# Fitting a minibinder to a Vibrio Orf172 domain protein

Our target is a bacteriophage T5 Orf172 DNA-binding domain-containing protein from Vibrio, possibly just one domain of it. The site is a surface of helices and connecting loops, and we approach it with an 85-residue, three-helix minibinder.

The target sequence: MTKESKAEGCIYIILNGTNPNEIKIGLTVDPPQRLKSLFSTSVPAPFIPKKIWYVDDMREAEKIAHCYMDGHRINKKREFFFLVTPSMSHQWAKPDSEMCGFDSADFYIDQYAEVIEEHWSSNGINFKRINVASCFKSKWNN

The starting binder: GKEKRRKIKERAFALFLVVAAQYEKLSKISKKGVIDEILEKKMKSLKKKFKKVMKTGDEKDLKEFLKAKKELAKILFKLLKKIRK

The two are predicted to dock like this:
Amino acid sequence: MTKESKAEGCIYIILNGTNPNEIKIGLTVDPPQRLKSLFSTSVPAPFIPKKIWYVDDMREAEKIAHCYMDGHRINKKREFFFLVTPSMSHQWAKPDSEMCGFDSADFYIDQYAEVIEEHWSSNGINFKRINVASCFKSKWNN
Amino acid sequence: GKEKRRKIKERAFALFLVVAAQYEKLSKISKKGVIDEILEKKMKSLKKKFKKVMKTGDEKDLKEFLKAKKELAKILFKLLKKIRK
Repeated sequence: MTKESKAEGCIYIILNGTNPNEIKIGLTVDPPQRLKSLFSTSVPAPFIPKKIWYVDDMREAEKIAHCYMDGHRINKKREFFFLVTPSMSHQWAKPDSEMCGFDSADFYIDQYAEVIEEHWSSNGINFKRINVASCFKSKWNN
Repeated sequence: GKEKRRKIKERAFALFLVVAAQYEKLSKISKKGVIDEILEKKMKSLKKKFKKVMKTGDEKDLKEFLKAKKELAKILFKLLKKIRK
């Protein structure tokens, strides 16, 4: 199998700006354009980019990330996930809060990102973290 | 200190949450054949280690939990990947 049969690209995690317990995990070949598109739509609730990775097989990388988080999926047909599932928060007495707030969202995202990377490594996916701010710096500041 | 114990508990909670949700999903998809006796024993053991971390907040208990979680998560991930298209 040649590398030309794989599609290099990026995996991203974005946070719902009006619901800090809700993330999207998706893929793109152009993170600046994708994130700009998400902000420039008529939707009033912005998405906040949290993680971006360059990966050498973006479709498989996305499948792996979605598989890891599948028990947190909000809607079977959509790529949105709870950081803290409501049933598990109630059942296991979440420390310090019942639901994920904005102050703690980064913590959960960091934990999940670390495990996703472990799964990528175990499945032969090469990846590199991209600084989120760097993706927008040149266009956003003007 | 108090802050370190809180962070230890929250890390265990975040990581246990995902494993527990994966296990529950596998149980619902198939009532037999996917979840065998060995997997049930590993999950029961992990729950016990999780509860100990939530009681103590000690790094030693977190380390034991993480070791057990890594082992079980590997099995669960393989099973979930197999039944997805």

Every structure and outcome here comes from computed models of the interface, and nothing is measured. Each round makes two changes to the current lead, beginning with the starting binder. I refer to binder residues by position, so names such as Y68 always belong to the target.

## Helix 3 and the front of helix 1

Round 1 brings F to E at position 77 and R to Q at position 84. The phenylalanine, on helix 3, rests against I64, C67, Y68 and H119, while the arginine, in the tail, touches C67 and pairs with D70. The predicted verdict on binding: much worse. No reliable pose emerges, plausibly because a charge suits that largely nonpolar patch poorly.

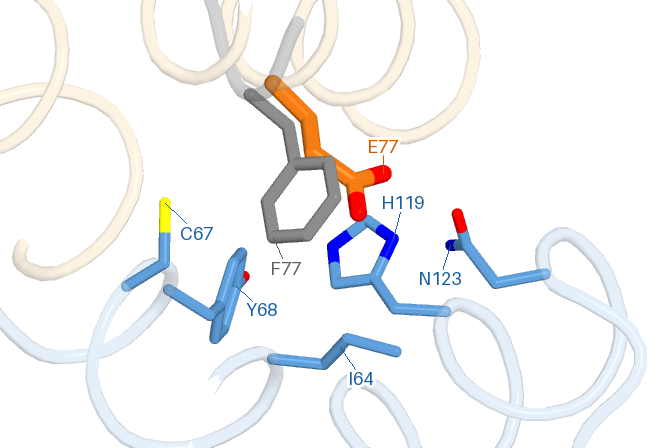
F to E at position 77 near I64, C67, Y68 and H119, with the old side chain gray, the new one orange and target residues blue. Here and below, any dashes link polar atoms that lie close in one sampled model; the text follows the consensus of the predictions, so the two can differ.

Round 2 pairs V to Q at position 18, where valine on helix 1 contacts Y68, H72 and Y112, with F to Y at position 77. If these go ahead, the current lead should remain by far the better binder. Glutamine hydrogen-bonds to Y68 but leaves H72, and tyrosine loses Y68 and H119. Both spots may resent the added polarity.

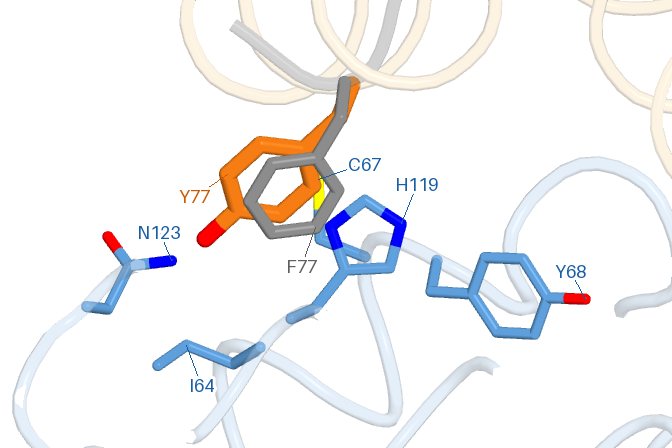
F to Y at position 77, with I64, C67, Y68 and H119.

Round 3 tries E to K at position 10 and A to L at position 14. The glutamate pairs with K94, hydrogen-bonds to Y108 and touches F107, while the alanine nestles against Y108 and Q111. Think of this as a large predicted downgrade. The pose shifts, lysine only grazes M99 and F107, and leucine meets F107 and Y108, perhaps wedging the helix away.

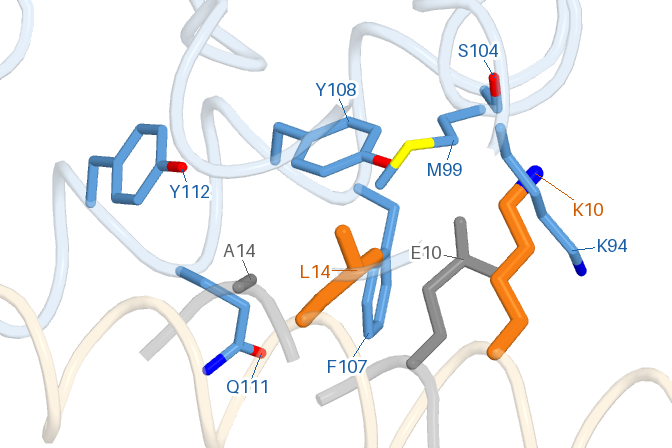
E to K at position 10 and A to L at position 14, near K94, F107 and Y108.

## Around D70, M88 and W92

In round 4 we have K to I at position 25, where lysine forms a salt bridge with D70, and F to M at position 50, where helix 2 leans on W92. This variant probably binds far less strongly. The model finds no trustworthy pose, and losing either the charge pair or the aromatic contact could be responsible.

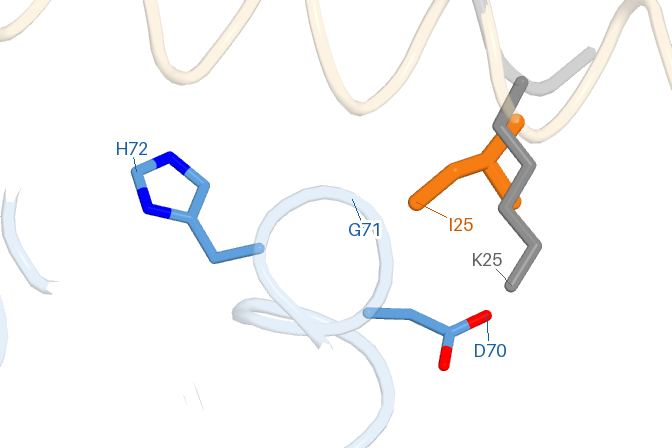
K to I at position 25, laid onto the earlier design's pose beside D70, G71 and H72.

Round 5 makes F to Y at position 16 and K to L at position 47, both of which start against W92. Together, they appear to disfavor binding strongly in the model. Leucine keeps W92, but tyrosine leaves it and just brushes M88, and position 10 loses its polar bonds. The hydroxyl may be hard to accommodate here.

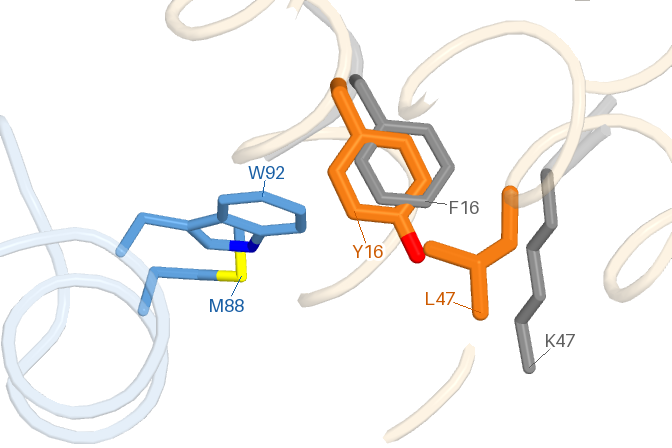
F to Y at position 16 and K to L at position 47, with M88 and W92.

Round 6 combines V to I at position 18, in its niche by Y68, H72 and Y112, with A to S at position 20, beside M88. The variant is predicted to be much the weaker binder. Serine keeps M88, isoleucine trades Y112 for M69, and the glutamine at position 22 loses its hydrogen bond to the Y68 backbone. That niche may be shaped closely to valine.

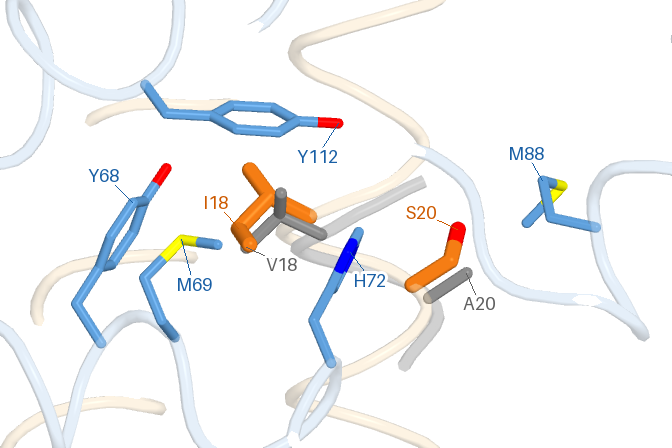
V to I at position 18 and A to S at position 20, near Y68, H72, M88 and Y112.

## Helix 1 along the face from K94 to Q111

Round 7 takes E to M at position 10, where glutamate pairs with K94 but also lies near the like-charged D96, and R to K at position 84, the tail's link to C67 and D70. The computed verdict on binding: improved, so both changes enter the current lead. Methionine lies against F107, the lysine makes no lasting contact, and the arginine at position 6 picks up E98. An uncharged chain may suit the mixed surroundings of position 10, though neither change is tested alone.

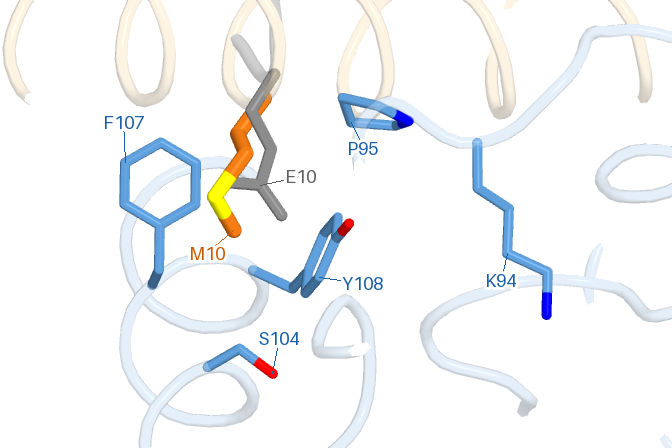
E to M at position 10, with K94, P95, F107 and Y108.

Round 8 offers F to I at position 13, whose ring sits among V84, K94, P95, M99 and Y108, and L to R at position 15, which skims Y68, Q111 and V115. With these changes, the current lead is expected to stay well ahead. Arginine bonds to Q111 and E114, but isoleucine keeps only M99. New polar bonds apparently cannot repay an emptied pocket.

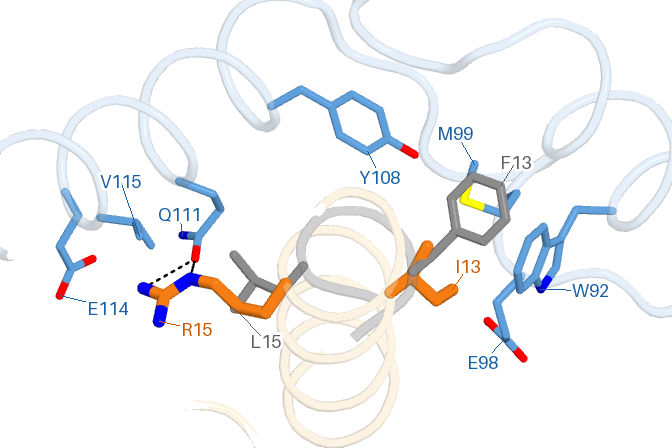
F to I at position 13 and L to R at position 15, near M99, Y108, Q111 and E114.

Round 9 uses L to E at position 15, that lightly touching leucine, and F to Y at position 77, on the I64 and Y68 patch. Consider it a steep downgrade in predicted binding. There is no dependable pose to inspect. Glutamate could repel E114, and this tyrosine also features in the round 2 setback.

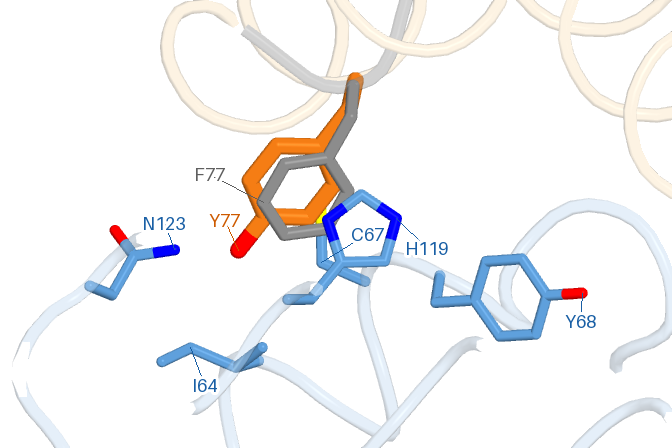
F to Y at position 77, beside I64, C67, Y68 and H119.

Round 10 enlarges two alanines: A to T at position 14, against Y108, Q111 and Y112, and A to V at position 21, against G71. The result probably binds much less strongly. The binder shifts, threonine retains only Y112, and valine hardly reaches G71. As in round 3, extra bulk seems to obstruct a close approach.

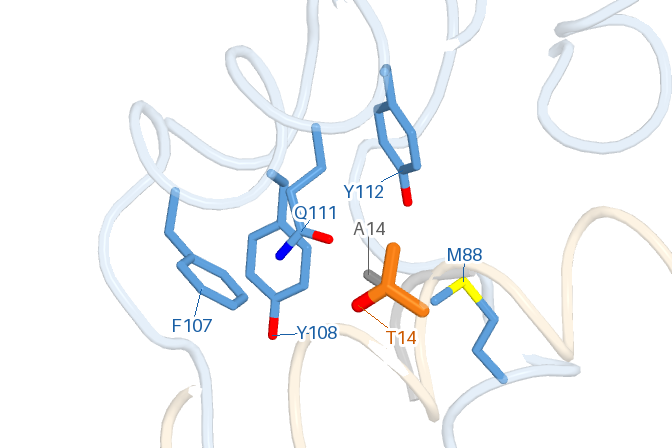
A to T at position 14, with Y108, Q111 and Y112.

Round 11 replaces two rings, with F to M at position 13, in the pocket by P95, and F to M at position 50, on W92. As a pair, they appear to disfavor modelled binding. Neither methionine holds a steady contact, which suggests that a flexible chain cannot stand in for a flat ring here.

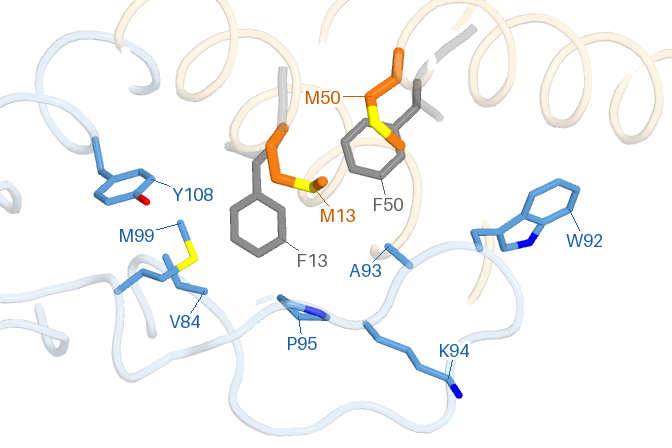
F to M at positions 13 and 50, near V84, W92, P95 and Y108.

Round 12 tests R to Y at position 11, where arginine lies on F107 and hydrogen-bonds to Q111, and K to Y at position 51, which grazes W92. Next to the current lead, this is the weaker predicted binder. Position 11 still touches Q111 but gives up the hydrogen bond and F107, a likely cost, and position 51 drifts out of contact.

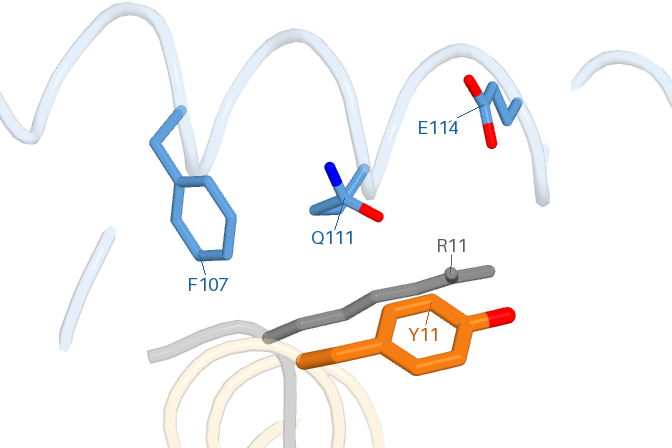
R to Y at position 11, with F107, Q111 and E114.

## The T85 loop and the C67 helix

Round 13 brings L to N at position 17, where leucine contacts H72, V84 and M88, and F to M at position 77, on I64, C67, Y68 and H119. The predicted verdict on binding: improved, and both changes are carried forward. Asparagine keeps H72 and M88 and adds a hydrogen bond to T85, while methionine gives up only I64. My inference is that a small polar group finds a partner the leucine cannot use.

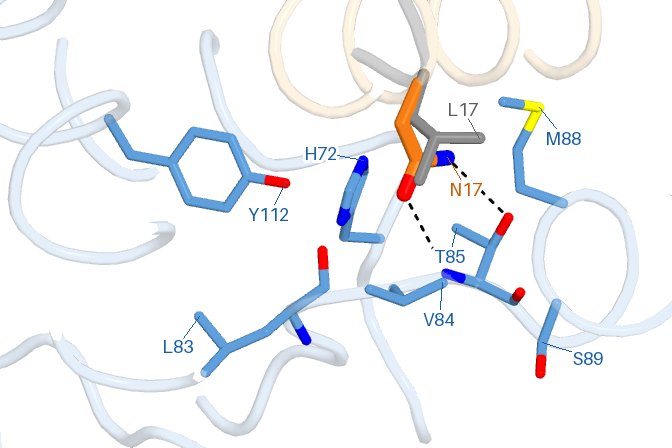
L to N at position 17, among H72, L83, V84, T85 and M88.

Round 14 has Y to F at position 23, which makes no steady contact, and K to F at position 81, which pairs with E60, touches C67 and hydrogen-bonds to N123. With these, the current lead should be roughly matched as a binder, so it stays. Position 23 remains uninvolved, and the ring at position 81 settles on K63, I64 and C67, perhaps trading polar bonds evenly for packing.

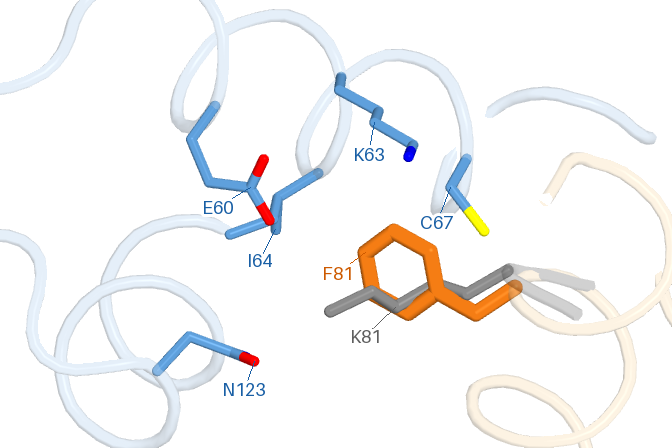
K to F at position 81, with E60, K63, I64, C67 and N123.

Round 15 tries K to R at position 25, beside D70 and G71, and M to F at position 77, against C67, Y68 and H119. Think of it as about neutral for predicted binding, and neither change is kept. Arginine preserves the D70 salt bridge but loses the packing there, while phenylalanine regains I64. Small effects may be cancelling.

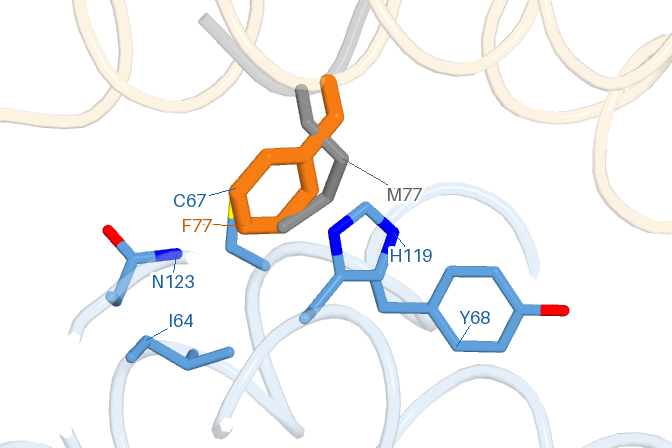
M to F at position 77, near I64, C67, Y68 and H119.

Round 16 alters two glancing contacts: L to F at position 15, near Y68, Q111 and V115, and L to R at position 80, near C67. This variant probably binds about as strongly, leaving the current lead in place. Phenylalanine rests on Q111 and V115 and arginine pairs with D70, but positions 11 and 25 shed some packing, which may offset those gains.

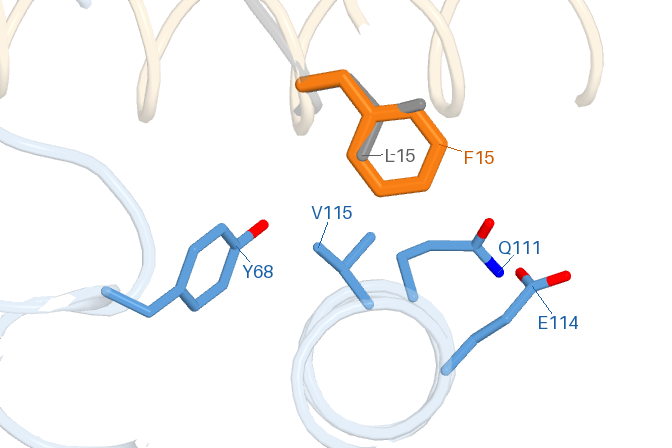
L to F at position 15, with Y68, Q111, E114 and V115.

## Helix 2 and the W92 to P95 loop

Round 17 joins M to Q at position 54, currently without a steady target contact, to M to F at position 77, again from its seat on C67, Y68 and H119. Together, they appear to favor binding in the model, and both enter the current lead. Phenylalanine recovers I64, glutamine brushes P95, and positions 7 and 11 gain F107. The same phenylalanine brings no net gain in round 15, so the contacts don't settle which change matters.

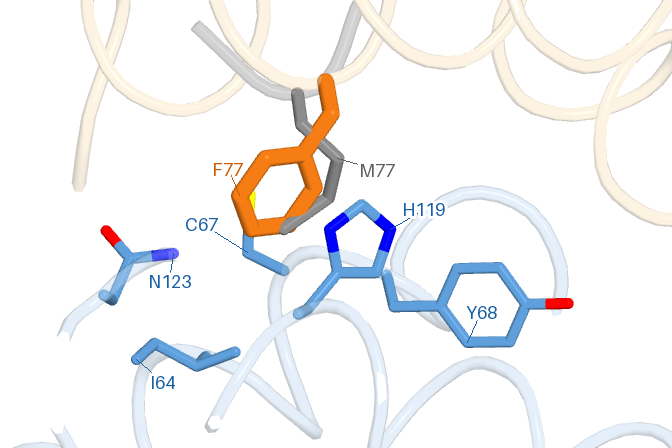
M to F at position 77, with I64, C67, Y68, H119 and N123.

Round 18 makes F to W at position 13, among V84, M88, K94, P95 and Y108, and K to I at position 51, on W92. The variant is computed to be far the weaker binder. Yet tryptophan keeps those neighbors, adds W92 and A93, and hydrogen-bonds to the W92 backbone, while isoleucine still touches W92. Position 7 loses F107, but the contacts hardly explain so large a drop.

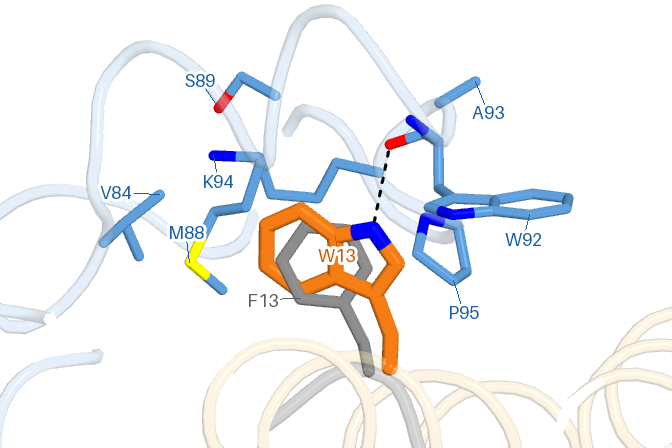
F to W at position 13, among V84, M88, W92, K94 and P95.

## The whole interface

The best design comes from round 17, with a confidently modelled interface and far better predicted binding than the start. It carries E to M at position 10, L to N at position 17, M to Q at position 54 and R to K at position 84.

Its sequence: GKEKRRKIKMRAFALFNVVAAQYEKLSKISKKGVIDEILEKKMKSLKKKFKKVQKTGDEKDLKEFLKAKKELAKILFKLLKKIKK

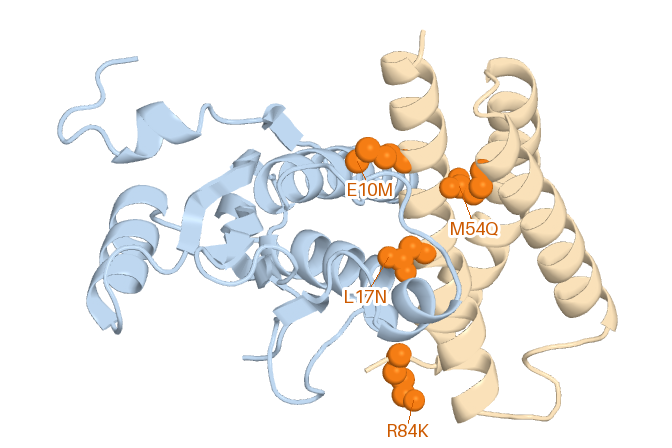
The final complex, target pale blue and binder pale orange, with side chains that differ from the start as orange spheres.

So what does this target want? With the caution that changes always come in pairs, the predictions favor a closely seated helix 1: methionine at position 10 by F107, arginine at 11 for Q111, phenylalanine at 13 between P95 and Y108, asparagine at 17 for T85, and valine at 18 by Y68. Alanines at 14 and 21 leave room for that approach, and a positive charge at 25 meets D70. Phenylalanines at 16 and 50 cover M88 and W92, while position 77 takes phenylalanine or methionine against C67 and Y68. Position 81 seems more forgiving.

The predictions argue against extra bulk at 14, 18 or 21, charged or hydroxyl-bearing side chains at 77, and replacing the ring at 13, even with one that touches more of the target.